The target was a Roadblock/LAMTOR2 domain-containing protein from Gemmatimonas, possibly a single domain of it.

Target sequence: MATIRDLVNTLRRRDGVDAAVVLGRDGLLIDGTASDALDAEGLAAHVPPMALAAVEMGFAAQRGDFGLMVLEYSRGSVIVTSLSSDAFLLVLLQPEANLATLLYELRRHRAQLSALV

Starting nanobody, numbered sequentially along the chain: QVQLVETGGGLVQPGGSLKLSCAASGSSISDYVMGWYRQAPGKQRELVATMVLDLGIVSEDSVKGRFTISRDNAKNTVYLQMNSLKPEDTAVYYCNADEKTPSGRDYWGQGTQVTVSS

Computed backbone of the complex, before any changes:
């Protein structure tokens, strides 16, 4: 049976993934790792305010429940996706990472991944 | 363009075990999200387990703890280990390969019958 630690590890092995972090709705780290220069707990703590804003946008736009957001920056991207009512996944990507393939896997199979939490 | 062949089905008594194999040819299974589905008579096909992000995930609550998905990349084969089998596990089991691209297609095997009966 796959675990949250297994999810973190498999994501971190992908080329260009600097961080993979699973966190609770309160922003506390459940499990995750990041490259030496980064603070996994710090990354996790930023998620709840962003998720709240995304939920409010979905409500205002009448688009339903929040699923996933991508934040593009000059030196890479951040993916934040809901895994369950209780957990989020954050993935930090370098510019050369294959963002499209990872997004496809997360979107298509998020329901299966939610079984881990 | 992958071809999938399931083997290992059969008749087994309740409490027994079977191991299904899905041998792939034409493409590497690493290019696909591999999964096992089943279809019981008169029911819709349902997802049992998948290899998502290279993790084996069992999706069907009634088989959690009893079924395990695994793979052998060198043999280009995916497995479903089925333990503590029950009559309600009786179904045709199908292997599925879902391409890891937005334009990706699903590929299906012919299925293998599993019958659990006293």
């Amino acid at each position: 049976m796959a675990t949250i630690r297994d999810l973190v590890n498999t994501l971190r092995r992908r080329d260009g993934v600097d961080a993979a972090v699973v966190l609770g709705r309160d922003g506390l780290l459940i499990d995750g790792t990041a490259s030496d220069a980064l603070d996994a707990e710090g990354l996790a703590a930023h998620v709840p305010p962003m998720a709240l804003a995304a939920v409010e946008m979905g409500f205002a736009a009448q688009r339903g429940d929040f699923g996933l957001m991508v934040l593009e920056y000059s030196r890479g991207s951040v993916i934040v996706t809901s895994l369950s009512s209780d957990a989020f996944l954050l993935v930090l990507l370098q510019p050369e990472a294959n963002l499209a393939t990872l997004l496809y896997e997360l979107r298509r199979h998020r329901a299966q991944l939610s079984a881990l939490v | 363009q992958v071809q999938l062949v399931e083997t290992g089905g059969g008749l087994v008594q309740p409490g027994g075990s079977l191991k299904l194999s899905c041998a792939a040819s034409g493409s590497s299974i690493s290019d696909y999200v591999m999964g096992w589905y089943r279809q019981a008579p008169g029911k819709q096909r349902e997802l049992v387990a998948t290899m998502v992000l290279d993790l084996g995930i069992v999706s069907e609550d009634s088989v959690k703890g009893r079924f395990t998905i695994s793979r052998d990349n060198a043999k280009n084969t995916v497995y479903l280990q089925m333990n503590s089998l029950k009559p309600e596990d009786t179904a045709v089991y199908y292997c599925n390969a879902d391409e890891k691209t937005p334009s990706g297609r699903d590929y299906w095997g012919q299925g293998t019958q599993v019958t659990v009966s006293s």

Every structure and outcome here was computed, and no binding was measured.

## Design 1: P102F and D106E

In the binder's CDR3, Pro102 rested against the target's Tyr104, and Asp106 formed a salt bridge with the target's Arg108. Following P102F and D106E, the complex was predicted to be about equally stable. Glu106 kept the salt bridge, as its matching charge allowed, while Phe102 only grazed Tyr104 and the binder's Val33 reached the target's Glu105. The starting sequence remained the best design so far.

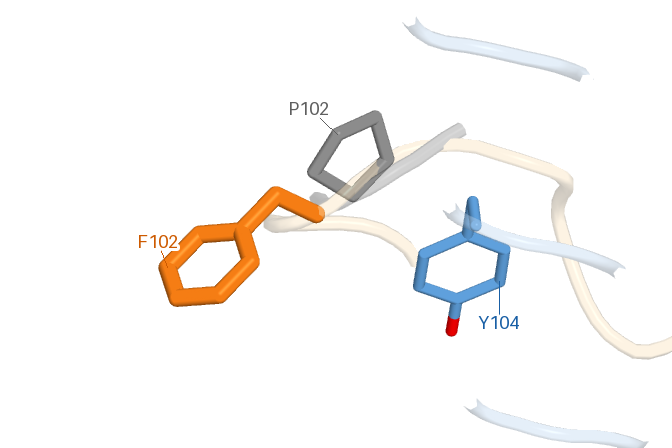
P102F beside the target's Tyr104, with the old side chain gray, the new one orange and target residues blue. Only one of the repeated predictions is pictured each time, with dashes for its possible hydrogen bonds; the description keeps to bonds found in a majority of the models.

## Design 2: I57P and D106S

Ile57 in CDR2 lay against the target's Gln112 and Leu113, while Asp106 paired with Arg108. One would expect the I57P, D106S variant to bind more weakly than the best design so far. Neither new residue held a steady contact, and framework Leu47 left Gln112. New contacts from the binder's Val58, Glu99 and Lys100 apparently could not replace the lost packing and charge pair, and both swaps were dropped.

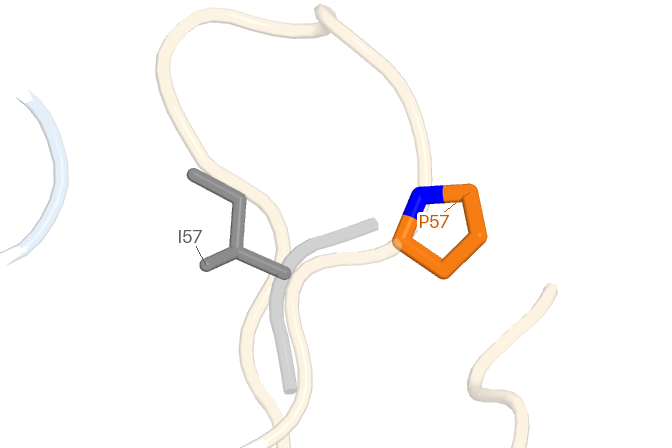
I57P, with the old binder laid onto the new pose and no target residue near enough to draw.

## Design 3: T50S, V52K and D98S

In CDR2, Thr50 brushed the target's Gln112, and Val52 packed against His109 and Leu113. Asp98 in CDR3 was salt-bridged to Arg108. With T50S, V52K and D98S in place, the binder was predicted to fall far short of the best design so far. No reliable pose emerged. A long, charged lysine may have fitted poorly beside Leu113, though either serine could share the blame.

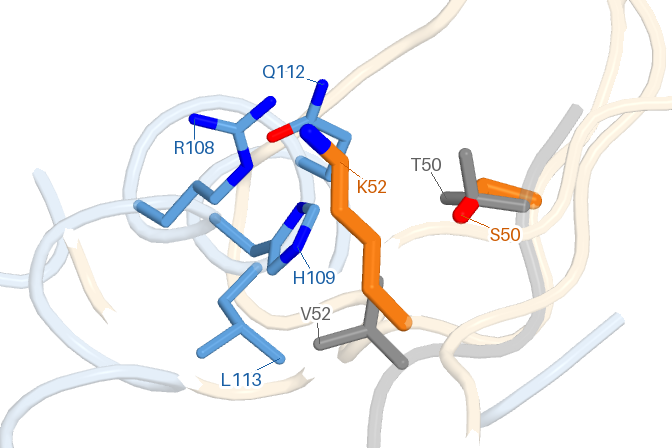
V52K and T50S laid onto the earlier pose, near the target's Arg108, His109, Gln112 and Leu113.

## Design 4: V33T, L53F and T101D

Val33 in CDR1 touched the target's His109. Leu53 in CDR2 made a backbone hydrogen bond to Thr10 and packed against Leu11, Glu105 and Leu113, while Thr101 in CDR3 skimmed the target's Tyr104. Following V33T, L53F and T101D, the modelled complex was more stable.

Thr33 added a hydrogen bond to His109. Phe53 kept the leucine's contacts and also reached the target's Arg14, Leu102 and Leu106, while Asp101 stayed peripheral. The larger ring plausibly filled this leucine-rich patch better, though no swap was tested alone. All three were carried forward.

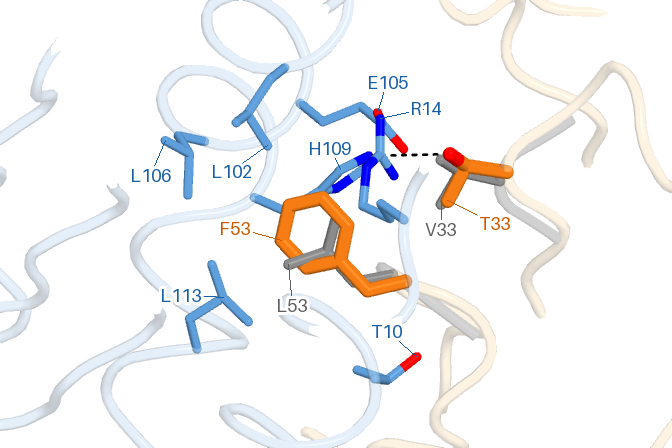
L53F and V33T among target residues including Thr10, Arg14, Leu102, Leu106 and His109.

## Design 5: F53N and D101I

Phe53 now sat among the target's leucines, and Asp101 hardly met Tyr104. One would expect the F53N, D101I variant to bind far more weakly than the best design so far. It could not be placed confidently on the target. The likelier cause was asparagine, a small polar side chain in largely greasy surroundings.

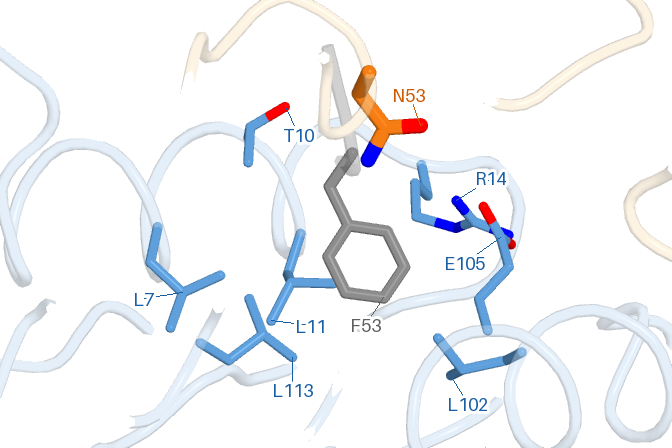
F53N laid onto the earlier pose, near target residues including Leu7, Thr10, Leu11, Leu102 and Leu113.

## Design 6: V52G, D98P and D101E

Val52 touched the target's His109 and Leu113. Asp98 hydrogen-bonded to Tyr104 and paired with Arg108, and Asp101 remained at the edge. With V52G, D98P and D101E in place, the binder appeared in the prediction to lag far behind the best design so far. Its pose was uncertain. Glycine offers no side chain for packing, and proline cannot reproduce aspartate's polar bonds, so either could have contributed.

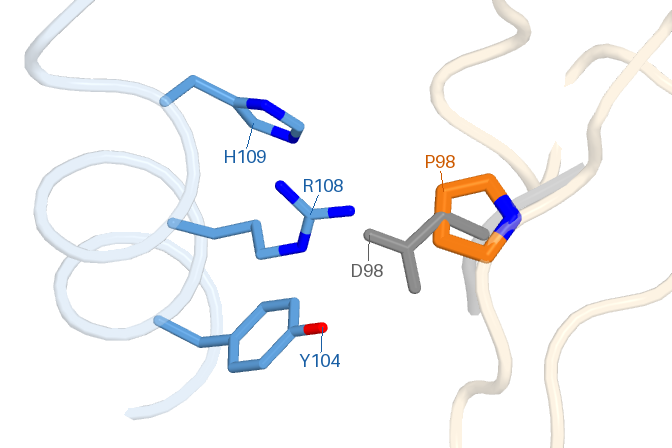
D98P laid onto the earlier pose, beside the target's Tyr104, Arg108 and His109.

## Design 7: F53L and L55F

Near Phe53 and its leucine patch, the binder's Leu55 lay against Asp6, Leu7 and Thr10 on the target's first helix. Following F53L and L55F, the complex was computed to be much less stable. There was no dependable pose to inspect. Leu53 had been workable in the starting design, which cast more suspicion on the bulky ring at position 55.

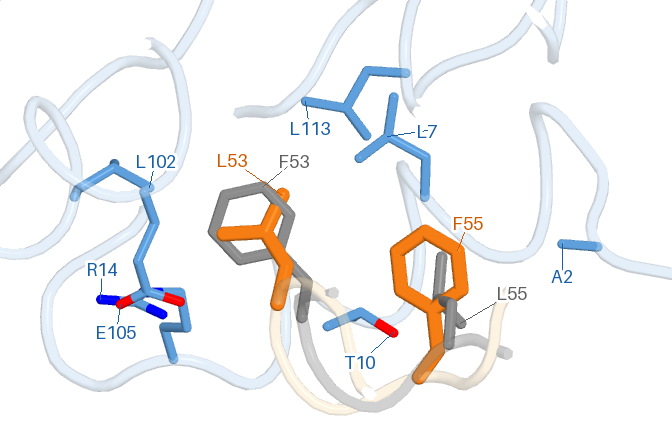
F53L and L55F near target residues including Ala2, Leu7, Thr10, Leu102 and Leu113.

## Design 8: P102K

The binder's Pro102 still rested on the target's Tyr104. One would expect the P102K variant to bind far more weakly than the best design so far. This swap alone left the binder without a convincing pose. Phenylalanine had been tolerated here in design 1, so lysine's charge may have mattered more than the loss of proline's rigidity.

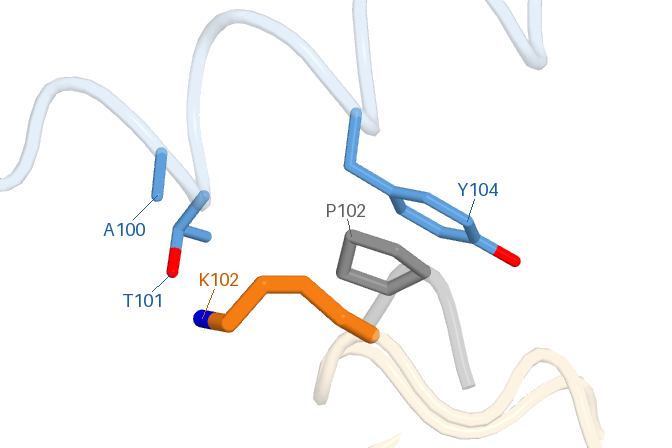
P102K near the target's Ala100, Thr101 and Tyr104.

## Design 9: L55H

Leu55 packed along the target's Asp6, Leu7 and Thr10. With L55H in place, the binder was predicted to underperform the best design so far by a wide margin. Again no pose could be trusted. Together with design 7, this suggested that a flat ring, polar or not, fitted here less well than leucine.

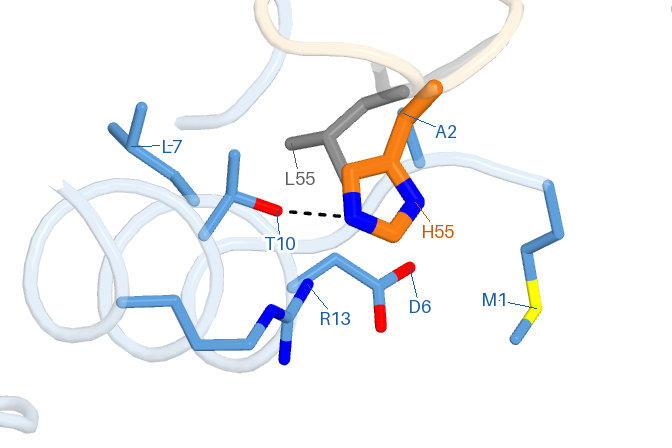
L55H near target residues including Asp6, Leu7, Thr10 and Arg13.

## Design 10: V52A and S59P

In CDR2, Val52 contacted the target's His109 and Leu113, while Ser59 lightly touched Gln112. Following V52A and S59P, the predicted complex was more stable, and both swaps were kept.

Ala52 retained only His109, and Pro59 stayed marginal. Phe53 gained His109 but left the target's Arg14 and Leu102, Ile57 left Leu116, and framework Lys64 reached Met1. These shifts did not clearly explain the gain. Alanine may have let the loop settle differently, or proline may have stiffened it.

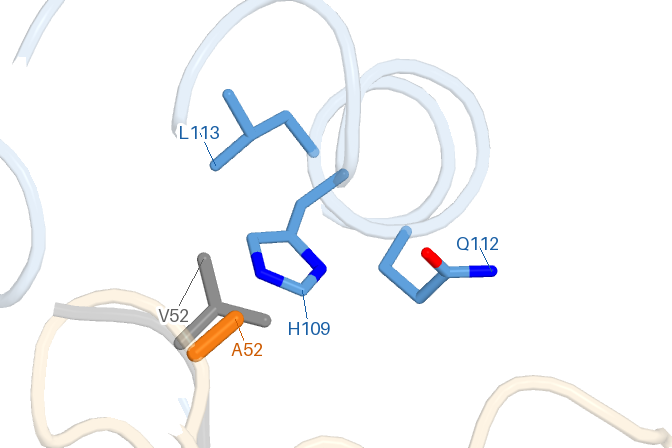
V52A beside the target's His109, Gln112 and Leu113.

## Design 11: F53M and E99K

Phe53 packed against the target's Leu11, Glu105, Leu106, His109 and Leu113, while Glu99 in CDR3 grazed Tyr104. One would expect the F53M, E99K variant to bind less tightly than the best design so far. Met53 kept the backbone bond to Thr10 but packed only against Glu105 and Leu113. Lys99 stayed peripheral, and framework Tyr37 lost a hydrogen bond to Arg108. Methionine probably covered less surface than the ring, although the charge reversal may also have hurt.

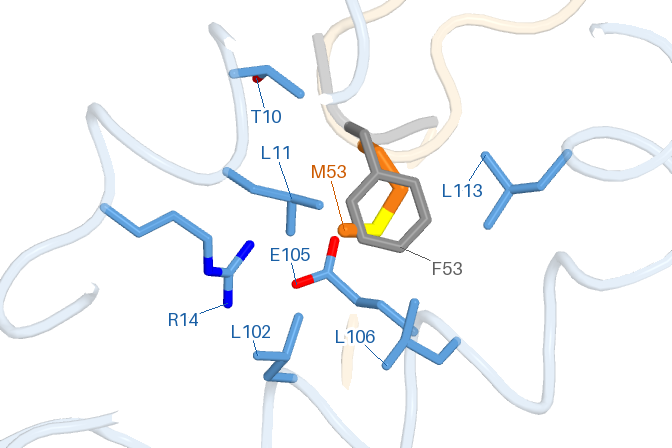
F53M among target residues including Thr10, Leu11, Glu105, Leu106 and Leu113.

## Design 12: L55T

Leu55 now touched the target's Ala2 as well as Asp6, Leu7 and Thr10. With L55T in place, the modelled binder fell well below the best design so far. Thr55 reached only Asp6, and the binder's Lys64 lost Met1. Threonine seemed too short and polar for this surface, which had also disfavored rings.

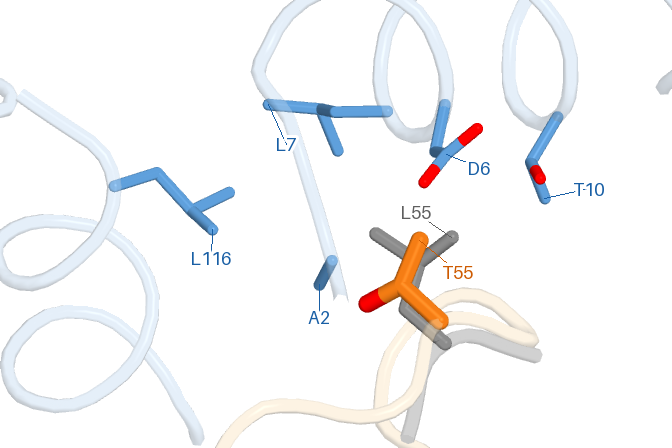
L55T near the target's Ala2, Asp6, Leu7, Thr10 and Leu116.

## Design 13: D98S and E99N

Asp98 packed against and hydrogen-bonded to the target's Tyr104, and paired with Arg108. Glu99 had little contact. Following D98S and E99N, the complex was predicted to be less stable. Ser98 hydrogen-bonded to Arg108 but lost Tyr104, and Asn99 only brushed them. The binder's Asp106 regained its bridge to Arg108, while Tyr37 lost its bond there. Serine was perhaps too short to engage both target residues.

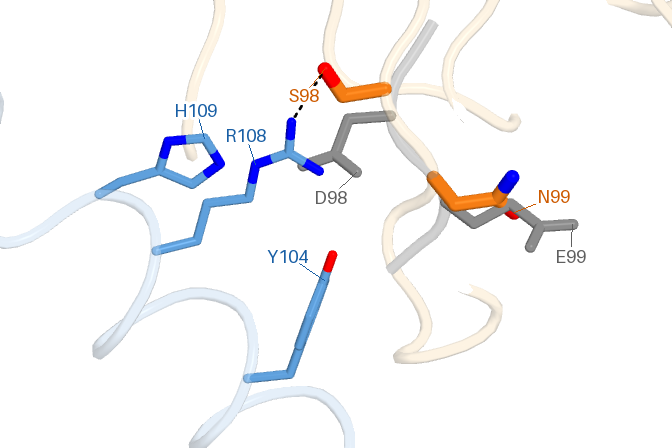
D98S and E99N near the target's Tyr104, Arg108 and His109.

## Design 14: G56K

Gly56 in CDR2 scarcely touched the target's Ala2. One would expect the G56K variant to bind more weakly than the best design so far. Lys56 made the same faint contact, so the interface offered no explanation. The loop may have needed a backbone shape that glycine adopts more easily.

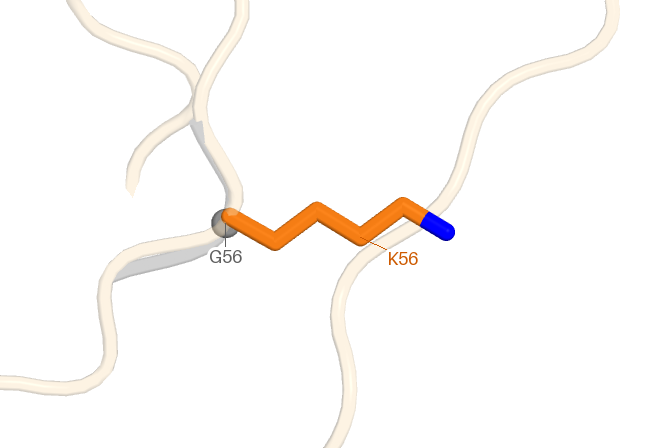
G56K, with no target residue near enough to draw.

## Design 15: D98N

Asp98 still linked the target's Tyr104 and Arg108, the latter through a salt bridge. With D98N in place, the binder was predicted to outbind the best design so far, and the swap was kept.

Asn98 hydrogen-bonded to and packed against both residues, while the binder's Asp106 formed a salt bridge with Arg108. The neutral amide preserved aspartate's reach and may have freed the arginine to pair with Asp106. That bridge had also appeared in design 13, so it was probably insufficient without the Tyr104 contact.

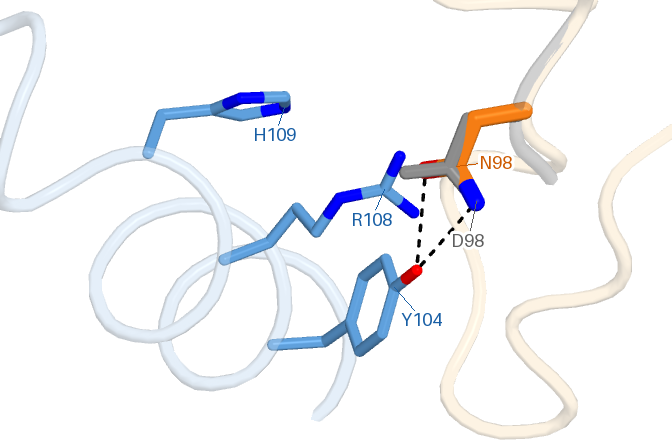
D98N beside the target's Tyr104, Arg108 and His109.

## Design 16: D54N and N98T

Asp54 in CDR2 grazed the target's Thr10, while Asn98 engaged Tyr104 and Arg108. Following D54N and N98T, the computed complex was far less stable. Asn54 remained marginal, Thr98 made only faint contact with its two partners, and the binder's Pro102 left the target's Ala100. Short, branched threonine probably could not span the site, although D54N may have added to the loss.

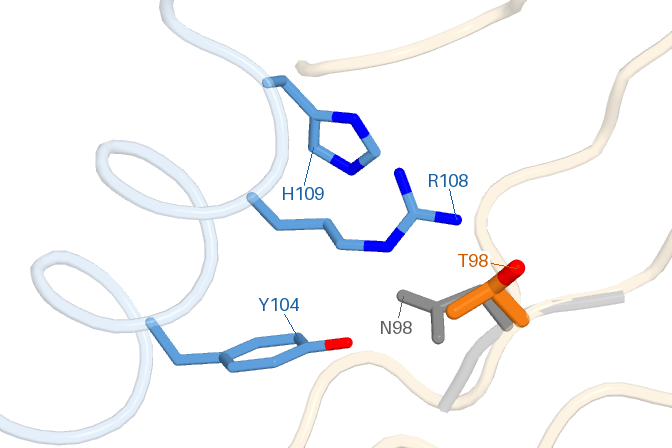
N98T beside the target's Tyr104, Arg108 and His109.

## What the predictions favored

The best overall was design 15, carrying V33T, V52A, L53F, S59P, D98N and T101D. It had a confidently modelled interface and was predicted to bind far better than the starting nanobody.

Final sequence: QVQLVETGGGLVQPGGSLKLSCAASGSSISDYTMGWYRQAPGKQRELVATMAFDLGIVPEDSVKGRFTISRDNAKNTVYLQMNSLKPEDTAVYYCNANEKDPSGRDYWGQGTQVTVSS

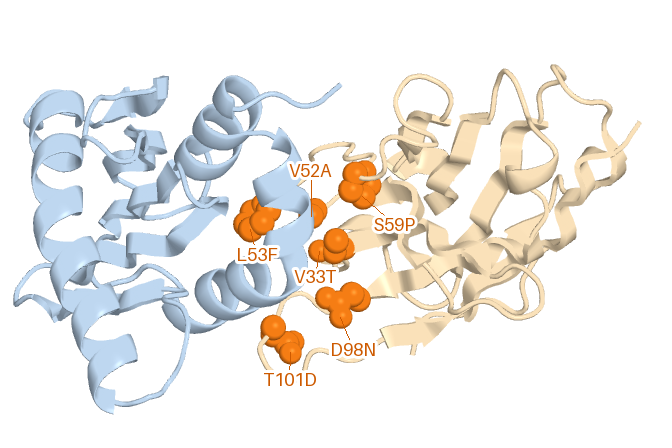
The final complex, with the target pale blue, the binder pale orange and side chains that differ from the start as orange spheres.

The predictions favored hydrophobic CDR2 side chains against the target's helices. Phenylalanine suited position 53, covering Leu11, Leu106 and Leu113 while its backbone bonded to Thr10. Leucine at 55, against Asp6, Leu7 and Thr10, did better than a ring or threonine. The binder's Thr33 and small Ala52 met His109, and Leu47, Thr50, Ile57 and Pro59 surrounded Gln112.

In CDR3, the predictions favored asparagine at 98 to engage both Tyr104 and Arg108, with an acidic residue at 106 to pair with the arginine. They argued against lysine at 56 or 102 and histidine or threonine at 55. Less certainly, because other swaps came along, they also disfavored lysine or glycine at 52, asparagine or methionine at 53, proline at 57, and serine, threonine or proline at 98.